Student: A tyrosine on a strand, with helical residues alongside, marks this site on Mb0031, an uncharacterized protein of Mycobacterium bovis.

The target is: MVSGSDSRSEPSQLSDRDLVESVLRDLSEAADKWEALVTQAETVTYSVDLGDVRAVANSDGRLLELTLHPGVMTGYAHGELADRVNLAITALRDEVEAENRARYGGRLQ

The starting nanobody is: EVQLVESGGGVVQPGGSLRLSCAASGFTIRRYNLYWYRQAAGIERELIARINFFGRAEYVDSVKGRFTISRDNSENTMYLQMNSLRAEDTGLYYCAAEGIVRRSDKDDFYWGQGTLVTVSS

Structure prediction before any mutation:
Amino acid sequence: MVSGSDSRSEPSQLSDRDLVESVLRDLSEAADKWEALVTQAETVTYSVDLGDVRAVANSDGRLLELTLHPGVMTGYAHGELADRVNLAITALRDEVEAENRARYGGRLQ
Amino acid sequence: EVQLVESGGGVVQPGGSLRLSCAASGFTIRRYNLYWYRQAAGIERELIARINFFGRAEYVDSVKGRFTISRDNSENTMYLQMNSLRAEDTGLYYCAAEGIVRRSDKDDFYWGQGTLVTVSS
């Protein structure tokens, strides 16, 4: 918001202009900080790397990546591989849920 | 609040034994890799033992066969059994915990405050 005047004739308007410019700068900085915080939250990822299995999820718990080392395809029984993948995915989901609970479900009740 | 608290340090003669404990609060150690580090005077902190979340232990050569790292998830505590202690084992011993799930915008690596071990006659 600006004062409603560009008039240059009054000393109080010059002082008011400096104040308005300062407030607008502060608001712009706050808006930039807010946008950065929102963008950072949206881009946060969670990863787990067991060595043989790597998985990545976003802050919503949505799986973005699942990578298996080539040796895992030849060295593991199928049940063992499934257990490793499930461990990785469950660990990701549990951590995302725990972080979200800490944000929203703290001791506010 | 997340906290690791070491205990069990003290003064012991060469050849003696000590058992260090690292108790965690504010989180459970179940899905964490755990570490022991030591720092002697004038030397950078060095890793000496680690135990992953599955329970597999690894050691540096200087302590292998003398030190045993273990974890007890039900007690939320990690241990370091130190046997056959030598003067060069003197230092400040730190436990550390690293979550197996890492968040992209922060380190998930917690440190204790350290417990002093002095091996002297």

How do they meet?

Tutor: Every complex here is a model, and every outcome a prediction drawn from it. Numbering is sequential along each chain. The binder's CDR3 loop pairs with the backbone of target Thr45 and Ser47, and its Val101 sits between that tyrosine, Tyr46, and the helix. In CDR1, Arg31 forms a salt bridge with target Asp94, while CDR2's Phe53 and Phe54 touch target Leu87.

Student: What happens with tyrosine in place of Val101 and isoleucine in place of Asp105?

Tutor: Predicted affinity is far lower than for the reference, meaning the best design so far. Val101 fitted among target Tyr46, Val48, Ala91, Leu92 and Glu95, and Asp105 touched target Val44. Tyrosine may be too bulky, but the variant cannot be placed reliably, and either substitution could be responsible.

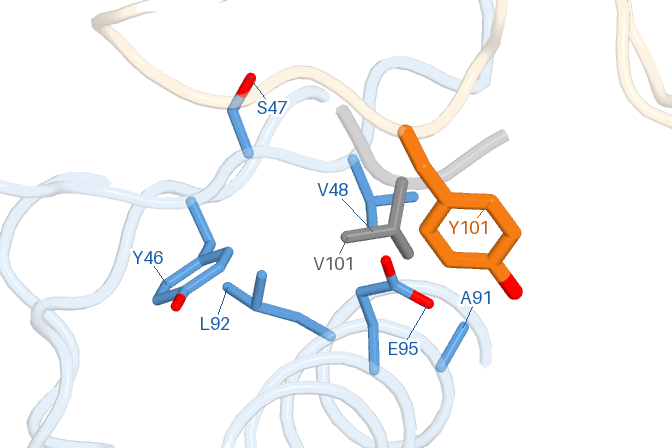
Tyrosine (orange) in place of Val101 (gray), with target Tyr46, Val48, Ala91 and Leu92 in blue. Each close-up shows one of several predicted models, with close polar atoms joined by dashes; the text goes by what most predictions agree on, which may be fewer bonds.

Student: And valine in place of the binder's Arg103?

Tutor: The calculation is indifferent, so the reference stays. Valine keeps target Tyr46 but loses Val44 and the Glu99 salt bridge. It also removes a positive charge near the target's own Arg103, which now pairs with binder Asp105, so the effects may cancel.

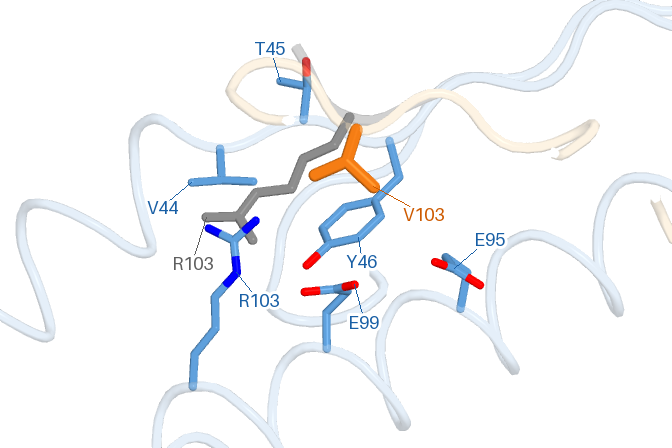
Valine in place of binder Arg103, with target Val44, Tyr46, Glu99 and Arg103.

Student: Lysine in place of Arg102, with proline in place of Asp108?

Tutor: A slight predicted gain, and this becomes the reference. Lysine preserves the backbone hydrogen bond to target Ser47. Proline makes no lasting contact but removes an acid near target Glu95, possibly easing repulsion, though neither substitution is isolated.

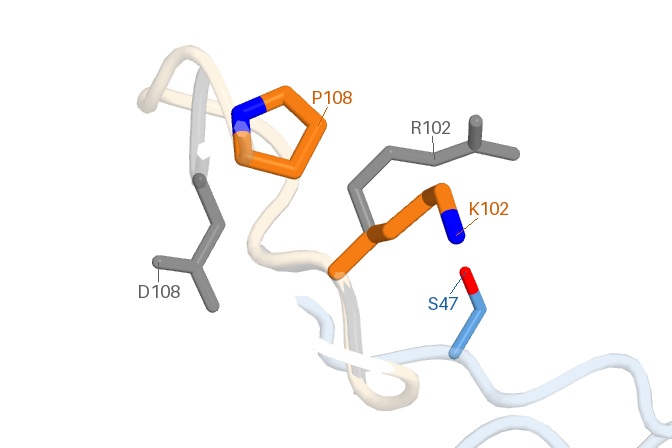
Lysine in place of Arg102 and proline in place of Asp108, with target Ser47.

Student: What about threonine in place of Ser104?

Tutor: It is probably a poorer predicted binder. The hydrogen bonds to target Thr45 survive, so any cost may lie elsewhere, such as binder Lys106 losing its salt bridge to target Glu99.

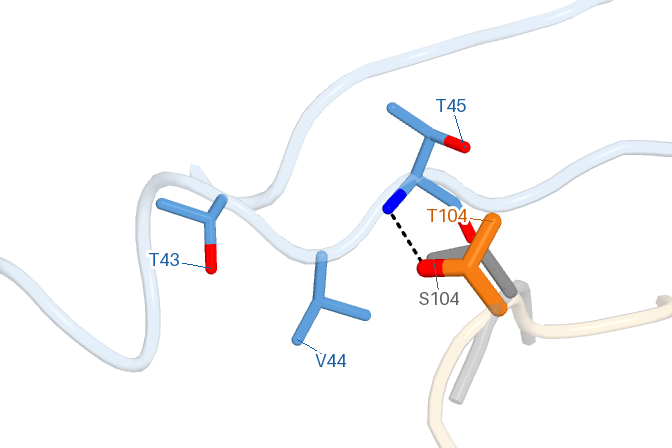
Threonine in place of Ser104, with target Thr43, Val44 and Thr45.

Student: Serine in place of Gly99, plus asparagine in place of Ser104?

Tutor: Predicted affinity hardly moves, and neither is kept. Ser99, like the glycine, has no steady partner. Asparagine adds hydrogen bonds to target Thr43 and Thr45, but some packing disappears, including binder Val101 against target Leu92.

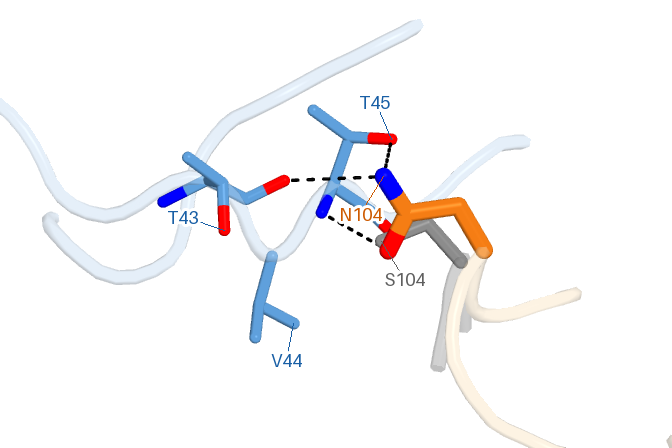
Asparagine in place of Ser104, with target Thr43, Val44 and Thr45.

Student: And asparagine in place of Ser104 alone?

Tutor: That underperforms in silico. The same extra bonds form, but binder Arg103 loses its salt bridge to target Glu99. Ser99 apparently offset the cost before, perhaps through loop shape.

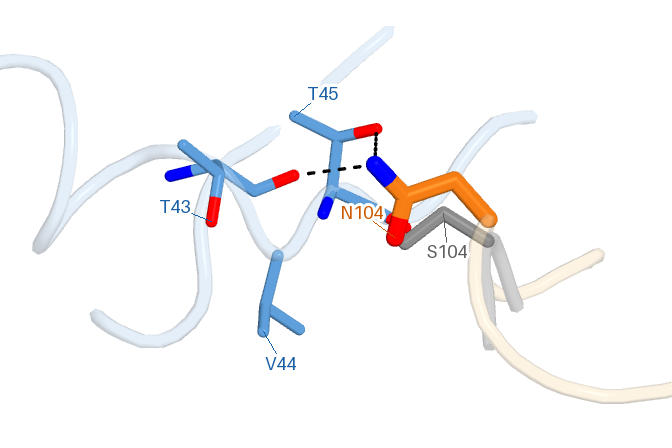
Asparagine in place of Ser104 alone, with target Thr43, Val44 and Thr45.

Student: Arginine in place of Lys106?

Tutor: It ties in silico and is not adopted. Either positive side chain can pair with target Glu99, although binder Phe54 leaves target Arg84 and Leu87 in this variant.

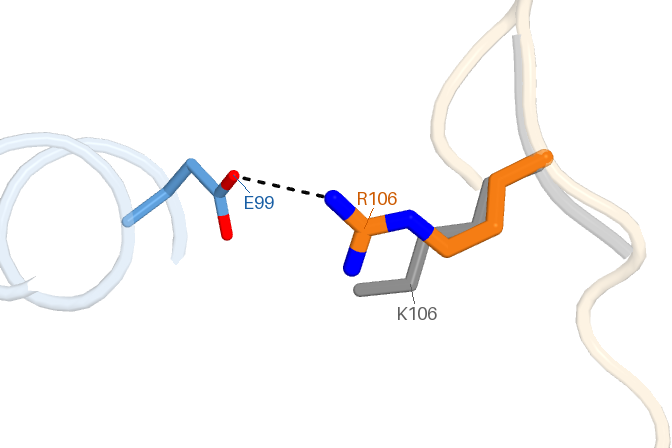
Arginine in place of Lys106, with target Glu99.

Student: How does threonine in place of binder Arg103 fare?

Tutor: It is disfavored by the calculation. Like valine, it retains target Tyr46 and gives up Val44 and Glu99. Since the two are similar in shape, threonine's hydroxyl may suit the aromatic neighbor less than valine's methyl does.

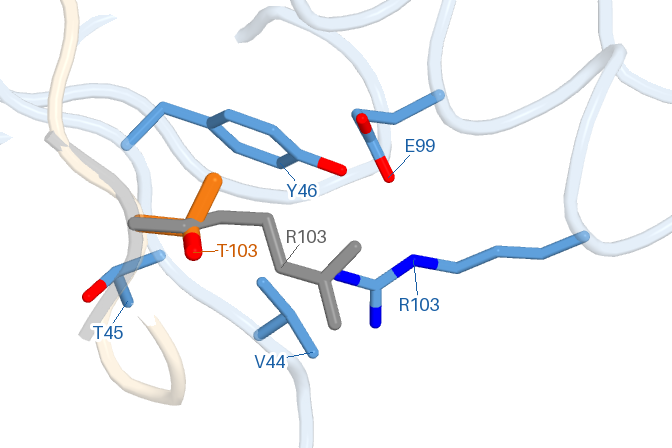
Threonine in place of binder Arg103, with target Val44, Tyr46 and Glu99.

Student: Tryptophan in place of Arg31, with valine in place of binder Arg103?

Tutor: This is a better predicted binder and the new reference. Tryptophan trades the salt bridge with target Asp94 for a hydrogen bond, still covers Thr90 and Ala91, and reaches Leu87. Val103 rests on target Tyr46, and binder Tyr32 gains a hydrogen bond to target Glu95. Valine alone was neutral earlier, which suggests that the broad ring, or the combination, supplies the benefit.

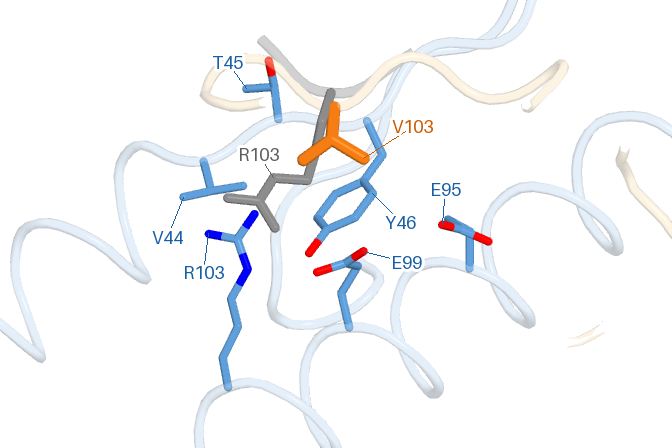
Valine in place of binder Arg103, with target Tyr46, Glu95 and Glu99.

Student: Lysine in place of Tyr32 and methionine in place of Val101?

Tutor: A large predicted loss. Tyr32 bonded to target Glu95 and Val101 nestled beside Tyr46, but now no dependable arrangement emerges. Both variants that enlarge Val101 end this way, hinting at limited room, though each carries another substitution.

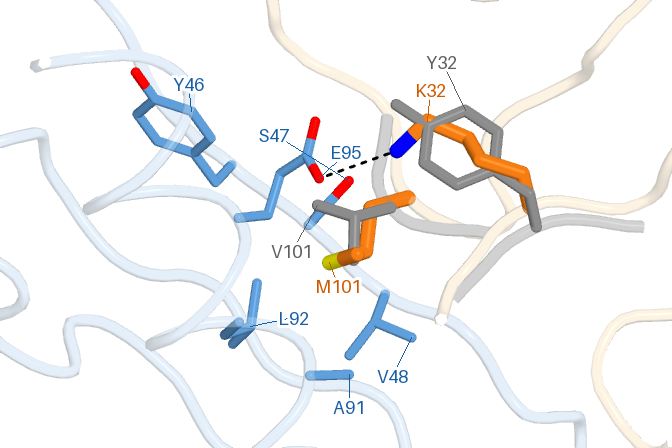
Methionine in place of Val101 and lysine in place of Tyr32, with target Tyr46, Leu92 and Glu95.

Student: What about phenylalanine in place of Trp31?

Tutor: Predicted affinity is about level, and tryptophan stays. Phenylalanine covers the same helical patch without the hydrogen bond to target Asp94, so an aromatic face seems sufficient in this background.

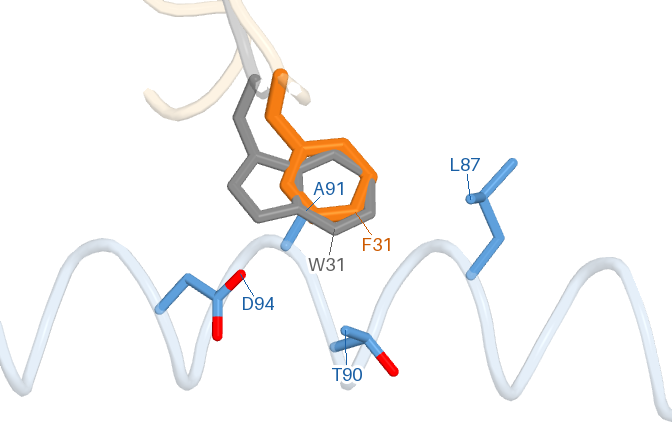
Phenylalanine in place of Trp31, with target Leu87, Thr90, Ala91 and Asp94.

Student: The same substitution, plus asparagine in place of Lys102?

Tutor: Again the calculation has no preference. The ring packs as before, and Asn102 holds target Ser47 through its backbone, which needs no particular side-chain charge.

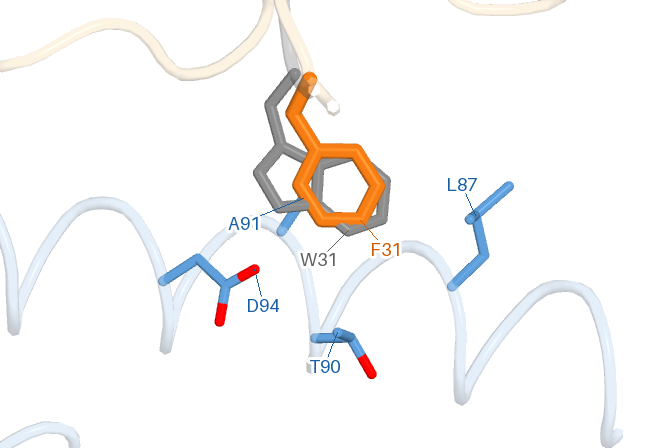
Phenylalanine in place of Trp31, beside target Leu87, Thr90, Ala91 and Asp94.

Student: And leucine in place of Trp31?

Tutor: Predicted affinity is lower. Leucine reaches only target Ala91, abandoning Leu87, Thr90 and Asp94. Being hydrophobic is apparently not enough without a ring's breadth.

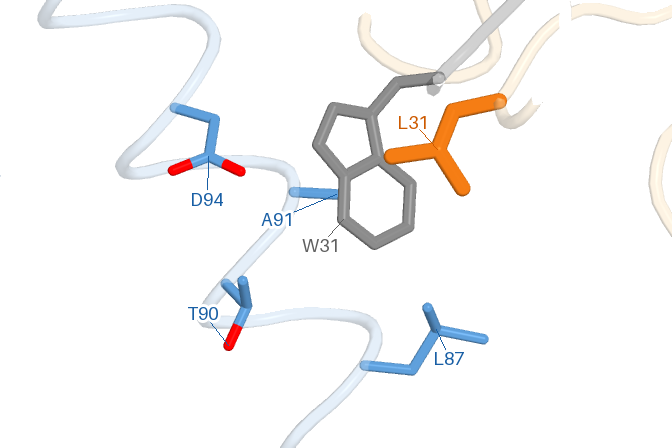
Leucine in place of Trp31, with target Leu87, Thr90, Ala91 and Asp94.

Student: Glycine in place of Asp105?

Tutor: No appreciable predicted change, so aspartate remains. In the reference it bonds to target Gln40, touches Val44 and pairs with target Arg103. Glycine loses all of this, suggesting those contacts bring little net benefit.

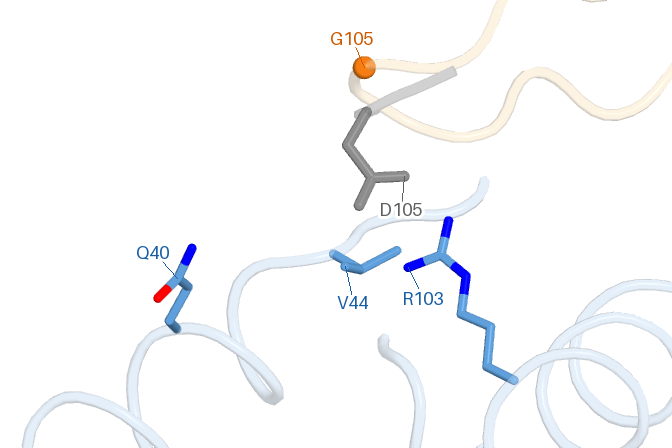
Glycine in place of Asp105, with target Gln40, Val44 and Arg103.

Student: What does aspartate in place of Phe54 do?

Tutor: It outperforms in silico and becomes the reference. Phenylalanine leaned on target Leu87, whereas aspartate has no stable partner, so the contacts do not explain the result. Distant attraction to target Arg84 is only a possibility.

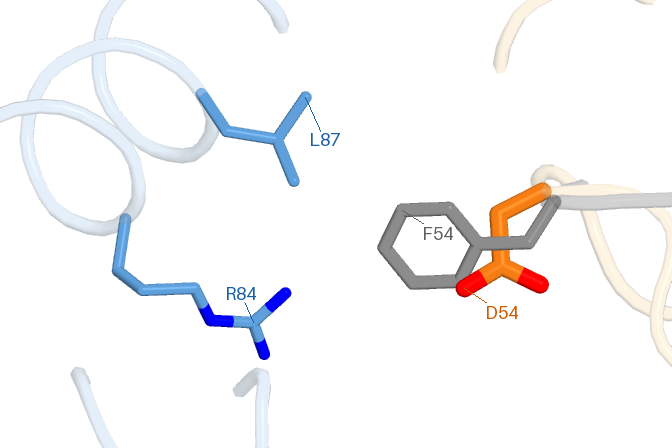
Aspartate in place of Phe54, with target Arg84 and Leu87.

Student: Aspartate in place of Lys102, with threonine in place of Ser104?

Tutor: A draw in silico, leaving the reference unchanged. The backbone bond to target Ser47 survives charge reversal. Threonine adds hydrogen bonds to target Thr45 and Arg103, perhaps offset by that arginine's lost salt bridge to binder Asp105.

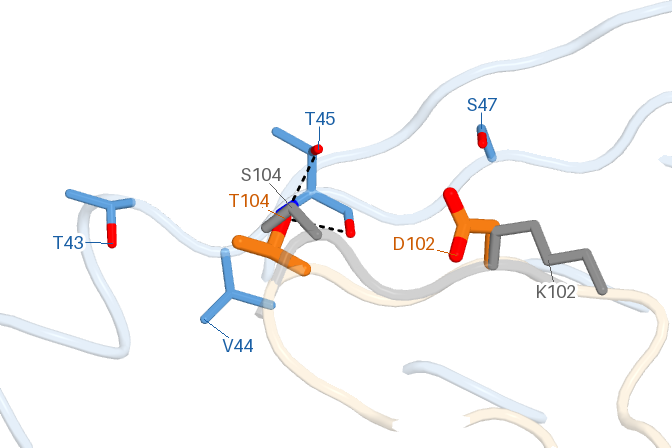
Threonine in place of Ser104 and aspartate in place of Lys102, with target Val44, Thr45 and Ser47.

Student: And phenylalanine in place of Trp31 on this reference?

Tutor: Here it is a poorer predicted binder. Packing persists and the hydrogen bond to target Asp94 goes, just as when the substitution was neutral. Tolerance may depend on binder position 54, though the contacts do not show why.

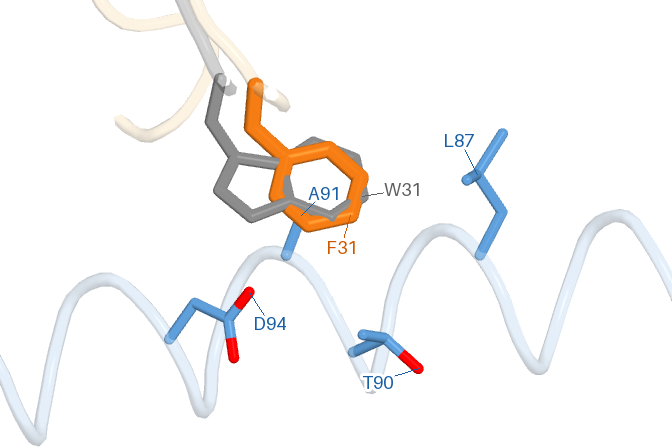
Phenylalanine in place of Trp31, with target Leu87, Thr90, Ala91 and Asp94.

Student: Valine in place of Trp31 and phenylalanine in place of Lys102?

Tutor: The calculation strongly disfavors it. Valine only grazes target Leu87 and Ala91, and binder Phe53 loses Leu87, while Phe102 keeps the backbone bond to target Ser47. Uncovering the helix is a plausible cause, but Phe102 may contribute.

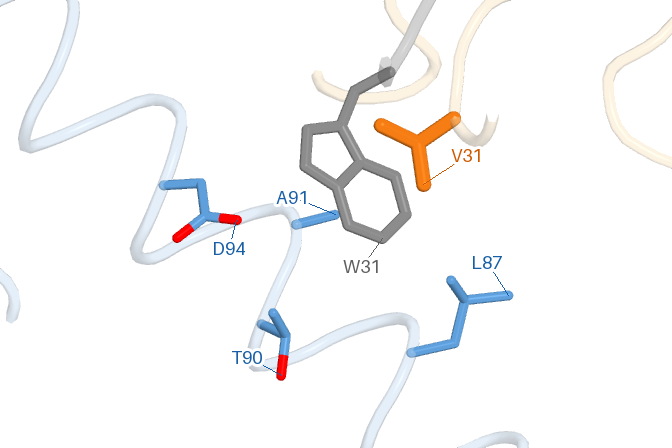
Valine in place of Trp31, with target Leu87, Thr90, Ala91 and Asp94.

Student: Tryptophan in place of Lys106?

Tutor: That brings a predicted loss. Lysine lay against target Glu99 and formed a salt bridge, while tryptophan finds no steady contact. With arginine tolerated earlier, positive charge seems to be what matters.

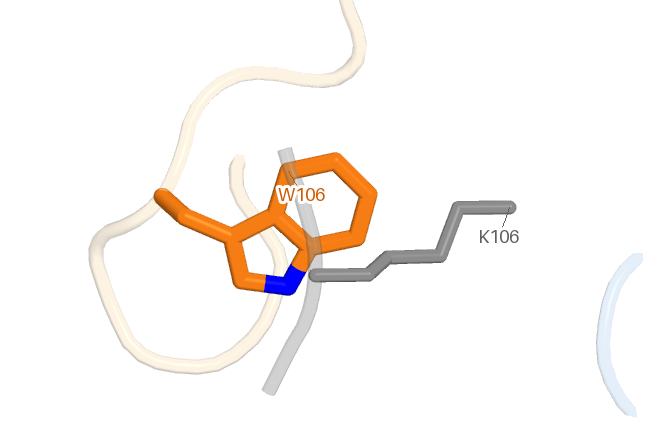
Tryptophan in place of Lys106, with the old binder laid onto the new pose and no target residue near enough to draw.

Student: Which design is best overall?

Tutor: The one carrying Trp31, Asp54, Lys102, Val103 and Pro108. Its predicted affinity is far higher than the starting design's, and its interface is modeled with confidence.

Its sequence is: EVQLVESGGGVVQPGGSLRLSCAASGFTIRWYNLYWYRQAAGIERELIARINFDGRAEYVDSVKGRFTISRDNSENTMYLQMNSLRAEDTGLYYCAAEGIVKVSDKDPFYWGQGTLVTVSS

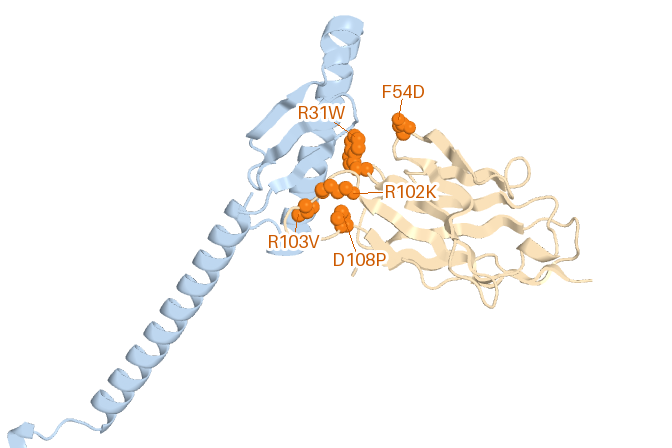
The final complex, with the target pale blue, the binder pale orange and side chains that differ from the start as orange spheres.

Student: So what does this target want from a binder?

Tutor: The predictions favor a broad aromatic at binder position 31, preferably tryptophan, over target Leu87, Thr90, Ala91 and Asp94. Beside it, Phe53 meets target Leu50 and Leu87, while position 54 does better with aspartate than phenylalanine.

In CDR3, the favored design sets Ile100 against target Val48 and compact valines at 101 and 103 against Tyr46. Positions 102 and 104 pair with the target strand through their backbones, with several side chains tolerated at 102 and serine the safest at 104. A positive residue at 106 complements target Glu99.

The calculations argue against smaller aliphatic residues at 31, threonine at 103, tryptophan at 106 and, less certainly, extra bulk at 101.